Scientist: The only aromatic residue at this site is a tyrosine in a loop of the target, an XdhC family protein from an unclassified Streptomyces. We start with a 66-residue minibinder.

The target sequence is MRELSKTAQRWAAQRRTAEAVLARPVTERGFGPRHPGDAILIDAAGTCHGTLYLGAFDRQLAEEAVSLAPGHTARVCAVAVHDDGVKEAGLTCGGQAEILLQPLPIMLSHEPDVDIPTLHAALTSGIPYVGALGSRRTQERRAAGLVEAGLDEAHLGRIHGPIGLDIGARTPAETAMAICAEVLAALVR

The starting binder is DSFRSPYLKLYVRNFLIILQFAFQEMLEFFDEIAEKKGGKEAERILEQLEEIFEYIQRILIKYAFR

How does the binder meet that tyrosine?

Colleague: Binder Tyr11 hydrogen-bonds to the backbone of that residue, target Tyr129, and binder Phe15 packs against it. Both lie on the binder's first helix, which makes most of the contacts. Every structure and outcome here is computed, so any effect on binding is a prediction that awaits measurement.

Scientist: Take that binder as the incumbent, the best design so far. What does R13I/F15Q/M26Q/E28D do?

Colleague: It is inferior by the score, with no reliable pose. In the incumbent, binder Phe15 packs against target Tyr129, Ile163 and Val183, and binder Met26 against target Ala176, Met177 and Cys180. Polar glutamines probably suit these greasy patches poorly, though the replacements at 13 and 28 could also contribute.

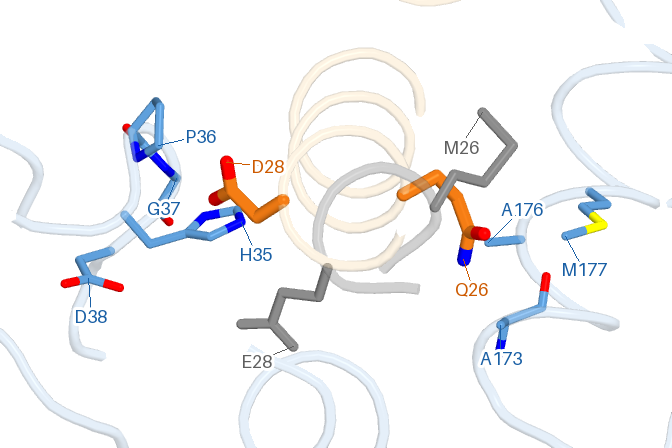
M26Q/E28D is laid onto the earlier pose near target Gly37, Ala176 and Met177, with old side chains gray, new ones orange and target residues blue. The close-ups each come from a single predicted structure, whose polar contacts are dashed; the discussion ignores those that don't recur across predictions.

Scientist: What about Y11F/L19N?

Colleague: The modelled interface deteriorates, and the binder's placement becomes uncertain. Binder Tyr11 hydrogen-bonds to the backbone of target Tyr129 and Gly131, which phenylalanine's ring cannot do without the hydroxyl. Binder Leu19 only grazes target Cys180, but asparagine there adds polarity beside a hydrophobic surface. Either could be responsible.

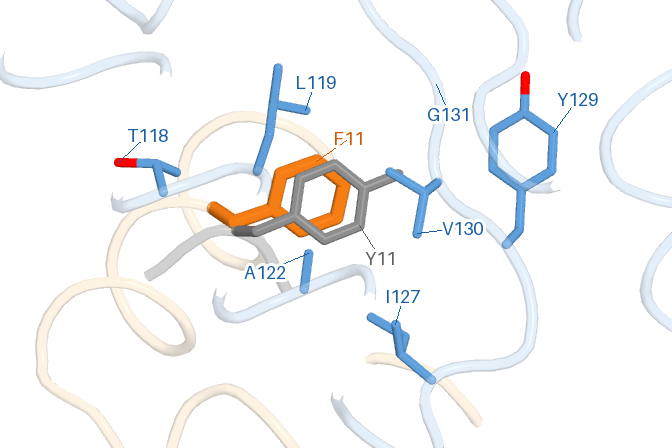
Y11F is shown with target Ala122, Ile127, Tyr129 and Gly131.

Scientist: And R13V/N14L/E25M/M26F?

Colleague: That design is far inferior by the score, and yields no trustworthy pose. Binder Asn14 originally touches target Pro105, and binder Glu25 lies against target Ser5 and Pro172. Every replacement is hydrophobic, so added grease is evidently not enough. A rigid ring may fit poorly where flexible Met26 sits, but that is conjecture.

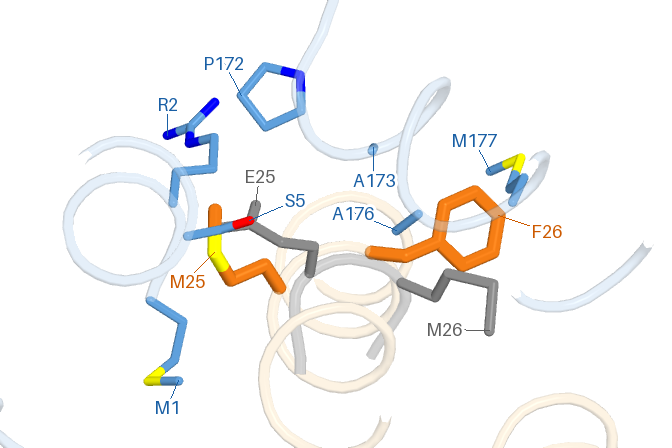
E25M/M26F is laid onto the earlier pose beside target Ser5, Pro172, Ala176 and Met177.

Scientist: How does L8H/Y11R/F15L fare?

Colleague: The modelled interface deteriorates, leaving no dependable structure. Binder Leu8 normally rests on target Ala122 and Ser125, while binder Tyr11 fits among target Thr118, Ala122, Ile127 and Val130. Arginine brings charge into that largely nonpolar spot and Leu15 removes the neighboring ring, both plausible costs.

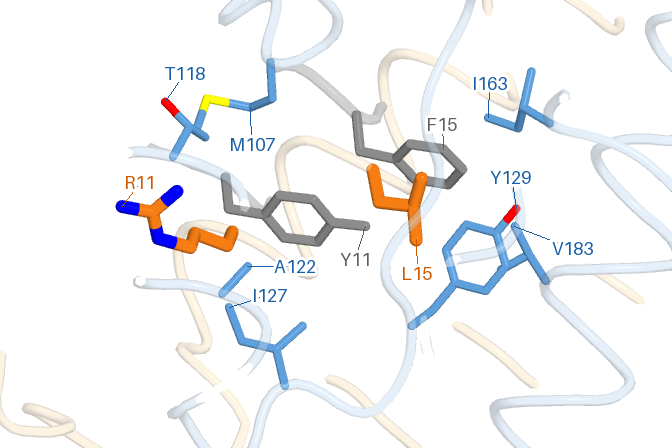
Y11R/F15L appears with target Ala122, Ile127, Tyr129, Ile163 and Val183.

Scientist: Suppose we take L10I/L19V/Q20R/F21P.

Colleague: By the score it is inferior, and its docking is unresolved. In the incumbent, binder Gln20 hydrogen-bonds to target Arg24, and binder Phe21 packs on target Leu4 and Ala8. Arginine at 20 would face a like charge, and proline at 21 lacks the backbone NH a helix needs. I suspect those more than the conservative replacements.

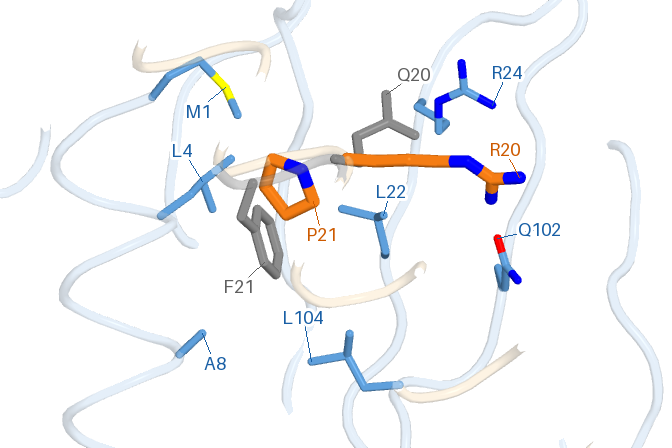
Q20R/F21P is laid onto the earlier pose near target Leu4, Ala8 and Arg24.

Scientist: What happens with L19A/E25R/F29I/Y63K?

Colleague: The incumbent stays, since this design is inferior by the score and has no convincing pose. Binder Phe29 covers target Ala173 and Met177. On the second helix, binder Tyr63 lies along target Gly126, Ile127 and Pro128, hydrogen-bonding to the glycine's backbone. Losing both rings may cost packing, though the charge reversal at 25 and the smaller Ala19 cannot be excluded.

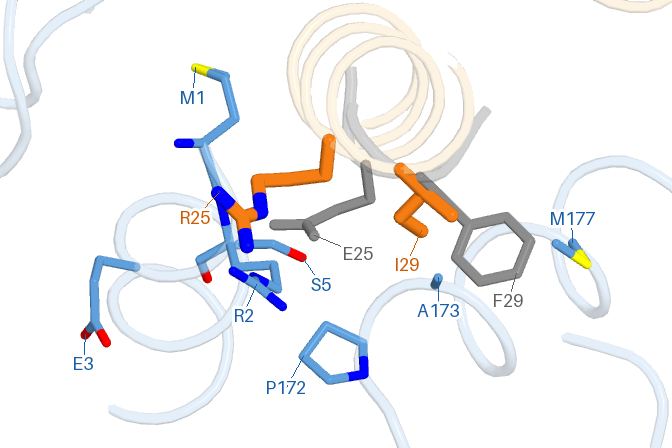
E25R/F29I is laid onto the earlier pose by target Arg2, Pro172, Ala173 and Met177.

Scientist: Consider L10K/F21Y/F23Y/F53Y.

Colleague: The modelled interface improves greatly, making this the new incumbent. Binder Leu10 hardly reached the target, whereas Lys10 forms a salt bridge with target Asp115. Binder Tyr21 leaves the phenylalanine's partners for target Met107 and Leu108. Positions 23 and 53 had no steady contact, but now binder Tyr23 packs on target Met1, and binder Tyr53 both packs against and hydrogen-bonds to target Arg24.

The pose shifts too, giving binder Asp31 and Glu43 salt bridges to target Arg2 while binder Tyr11 loses its bond to target Tyr129. Tyrosine keeps the ring and adds a polar tip, which probably suits partly exposed positions, but the credit belongs to the whole set.

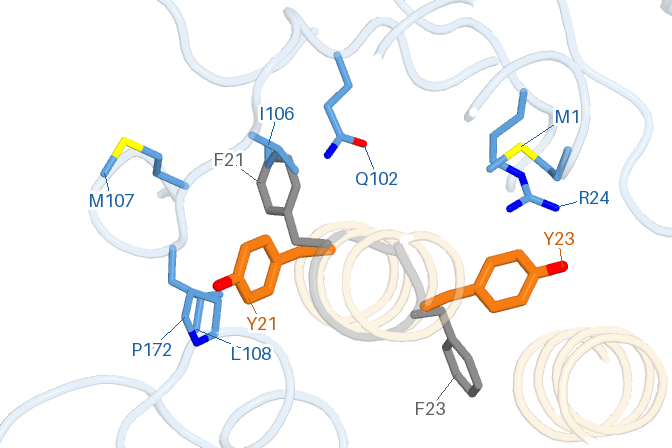
F21Y/F23Y is shown near target Met1, Arg24, Met107 and Leu108, with the old binder laid onto the new pose.

Scientist: From there, what does R13Q/F29L give?

Colleague: It is about level by the score, so the incumbent stands. Binder Gln13 packs on target Val76, which arginine only brushed, while binder Leu29 pulls back from target Ala173 and Met177. Gains and losses may cancel, or neither contact may matter much.

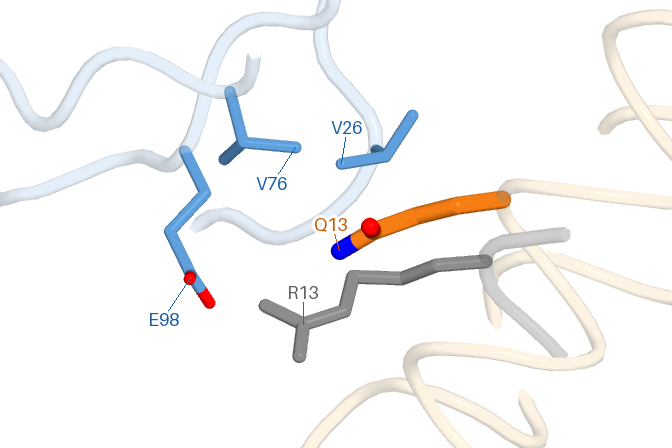
R13Q is shown with target Val26, Val76 and Glu98.

Scientist: And L16K/I17D/Q24R/E25K?

Colleague: The modelled interface deteriorates sharply, and no pose is credible. In the incumbent, binder Leu16 skims target Val26, binder Ile17 packs on target Ala74, and binder Gln24 hydrogen-bonds to target Ser5. Charges at 16 and 17 would probably pay for shedding water against nonpolar neighbors. Positive residues at 24 and 25 may also be unwelcome near target Arg2 and Lys6.

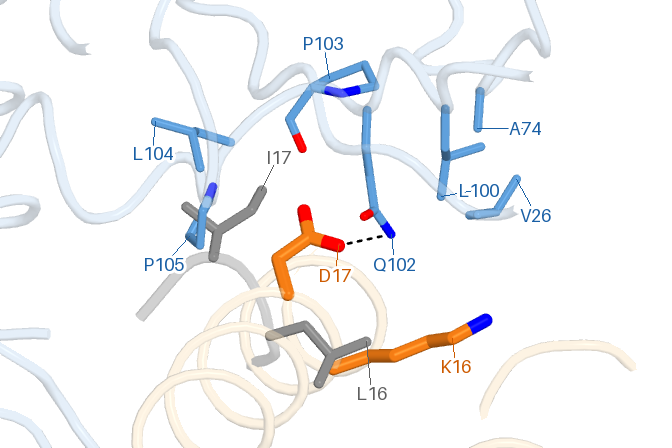
L16K/I17D appears beside target Val26, Ala74, Leu100 and Leu104.

Scientist: What of I18V/E50Q/Y55M/L60I?

Colleague: It is far inferior by the score, and the binder cannot be placed with confidence. In the incumbent, binder Ile18 contacts target Leu133, binder Tyr55 covers target Leu184 and Leu187, and binder Leu60 meets target Ile127. The replacements are chemically mild, so the loss may reflect a need for exact shape. The contacts do not identify a culprit.

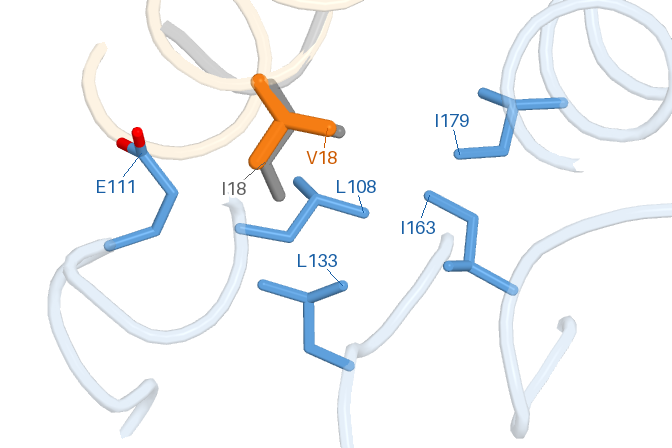
I18V is laid onto the earlier pose among target Leu133, Ile163 and Ile179.

Scientist: How about Y7L/Q20D?

Colleague: This design is superior by the score and becomes the incumbent. Binder Leu7 keeps tyrosine's contacts with target Pro117 and Thr118 and adds Ala121. Binder Gln20 had been resting on target Gln102, whereas Asp20 forms a salt bridge with target Arg24. That charge pairing fits the earlier setback involving Q20R, though neither replacement is tested alone. Binder Ile18 also gains target Ile163 and Ile179, while binder Asp31 loses its bridge to target Arg2.

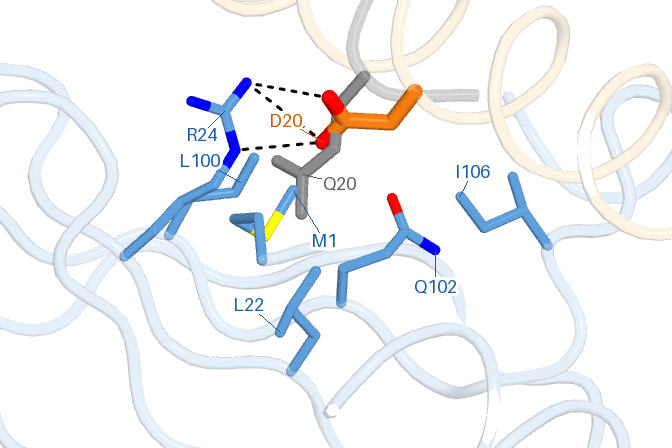
Q20D is shown with target Leu22, Arg24 and Gln102.

Scientist: What does S5N/I18P/L19F/E28G do to that design?

Colleague: There is a large deterioration in the modelled interface. The pose shifts, and binder Pro18 keeps target Leu133 but loses Ile163 and Ile179. Binder Phe19 gains packing on target Cys180 and Val183, while binder Phe15 loses Val183. Binder Asn5 and Gly28 make no steady contact. Proline and glycine both tend to destabilize helices, which probably outweighs the new packing.

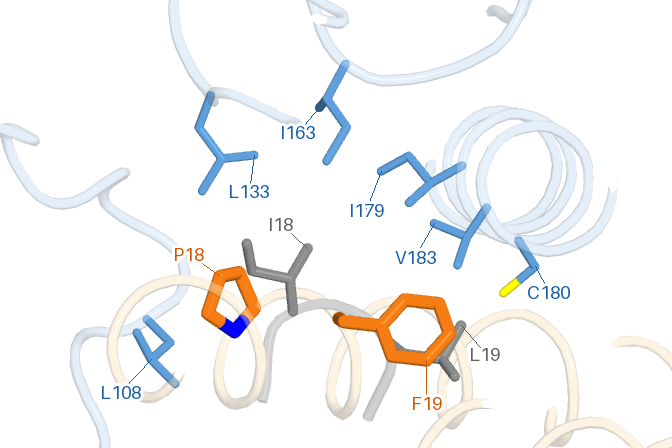
I18P/L19F is shown among target Leu133, Ile163, Ile179, Cys180 and Val183.

Scientist: And L7Y/F15T/L16W?

Colleague: The score marks it as far inferior. In a shifted pose, binder Tyr7 gives up target Ala121, and binder Trp16 meets target Leu100 instead of Val26. Binder Thr15 holds none of phenylalanine's contacts with target Tyr129, Ile163 and Val183. Every design replacing Phe15 has fallen behind, which suggests the ring matters, though other replacements always accompany it.

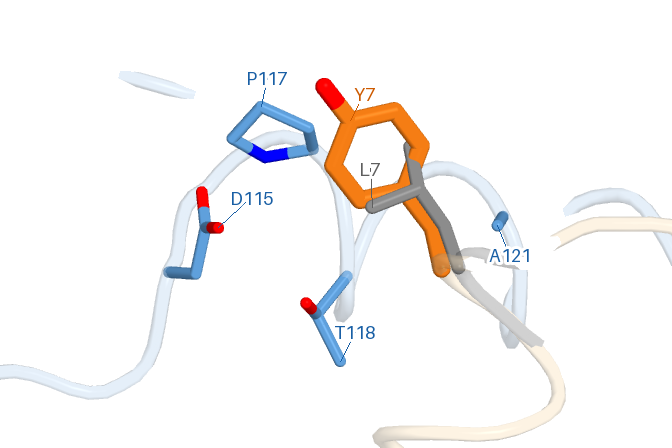
L7Y is shown by target Pro117, Thr118 and Ala121, with the old binder laid onto the new pose.

Scientist: What comes of R13I/L16F/E28K?

Colleague: The modelled interface improves, and all these replacements carry forward. Binder Arg13 had packed on target Val76 and hydrogen-bonded to the backbone of Ala74. Ile13 instead joins binder Phe16 on target Val26, plausibly covering that nonpolar strand residue better. Binder Lys28 packs on target Gln9, which glutamate scarcely touched. Binder Tyr11 regains its bond to target Tyr129, and binder Asp31 its bridge to target Arg2. R13I also appeared in an inferior design, so its companions and background seem to matter.

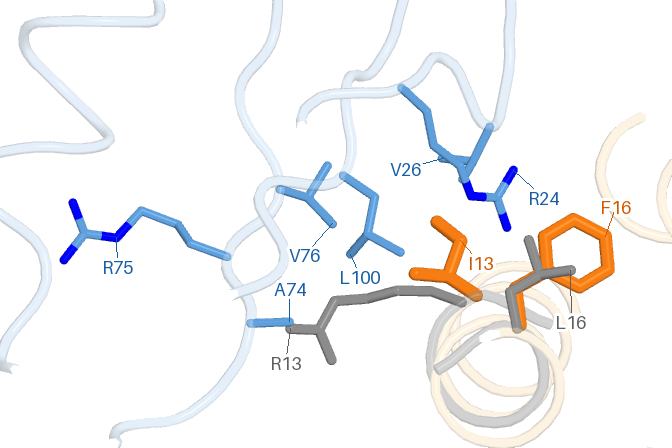
R13I/L16F appears with target Val26, Ala74, Val76 and Leu100.

Scientist: How does E25Q/F65W compare?

Colleague: The modelled interface is essentially unchanged, and the incumbent remains. Binder Gln25 packs on target Pro172 as glutamate did, and binder Trp65 takes over phenylalanine's contact with target Thr27. The negative charge at 25 appears dispensable.

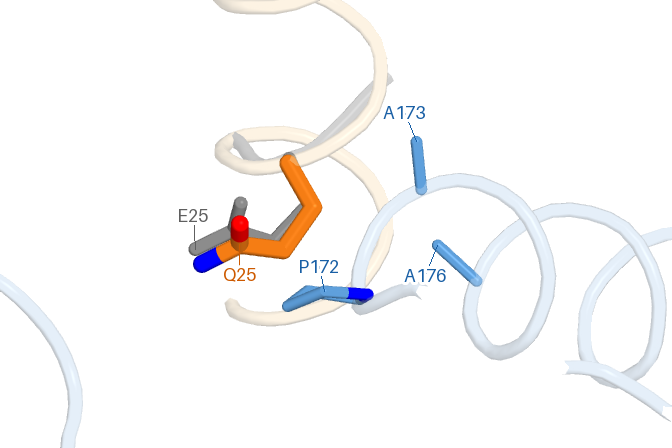
E25Q is shown beside target Pro172, Ala173 and Ala176.

Scientist: And F16L/I59T/F65W?

Colleague: It roughly ties by the score and is not adopted. Binder Leu16 contacts target Leu100 instead of Val26, binder Thr59 keeps isoleucine's contact with target Leu187, and binder Trp65 again rests on target Thr27. These positions seem tolerant, and the earlier gain may not depend on Phe16.

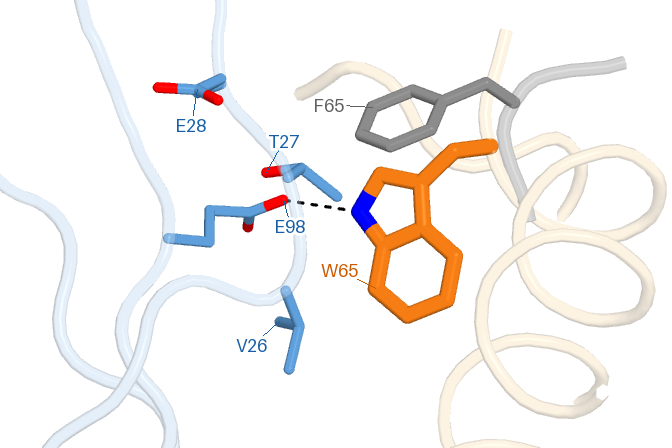
F65W is shown with target Val26, Thr27, Glu28 and Glu98.

Scientist: Which design is best overall?

Colleague: The one combining L10K/F21Y/F23Y/F53Y, Y7L/Q20D and R13I/L16F/E28K. It is far superior to the start by the score, and its predicted interface is confident.

Its sequence is DSFRSPLLKKYVINFFIILDYAYQEMLKFFDEIAEKKGGKEAERILEQLEEIYEYIQRILIKYAFR

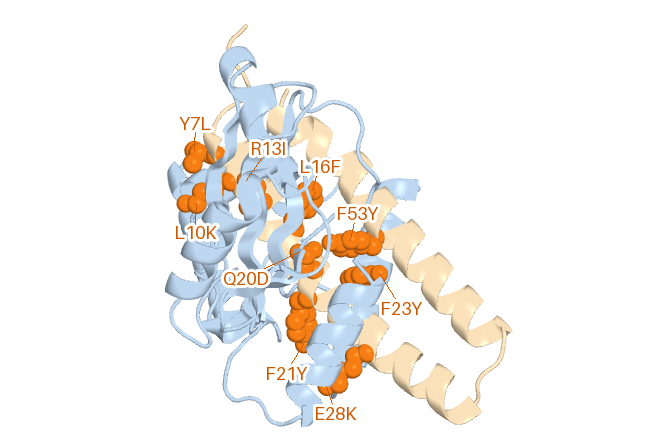
The whole final complex shows the target in pale blue and the binder in pale orange, with side chains that differ from the start as orange spheres.

Scientist: So what does this target want from a binder?

Colleague: The predictions favor an intact helix with a well-fitted hydrophobic face. Binder Tyr11 supplies a ring and a hydroxyl for the backbone of target Tyr129 and Gly131. Binder Phe15 and Ile18 pack around target Ile163, and binder Met26 covers target Met177 and Cys180. Nonpolar side chains at binder 7, 13, 16 and 17 extend that face, with tyrosine at 21 against target Leu108. On the second helix, binder Tyr55 and Ile56 meet target Leu184 and Leu187, while binder Leu60 and Tyr63 meet target Ile127 and Pro128.

Around that core, they favor complementary polar groups: binder Lys10 for target Asp115, binder Asp20 and Tyr53 for target Arg24, and binder Asp31 and Glu43 for target Arg2. They disfavor shrinking the core side chains, putting charged or polar groups on the hydrophobic patches, facing target Arg24 with a positive charge, and placing proline or glycine in the first helix. Since the replacements come in groups, each of these preferences remains an inference.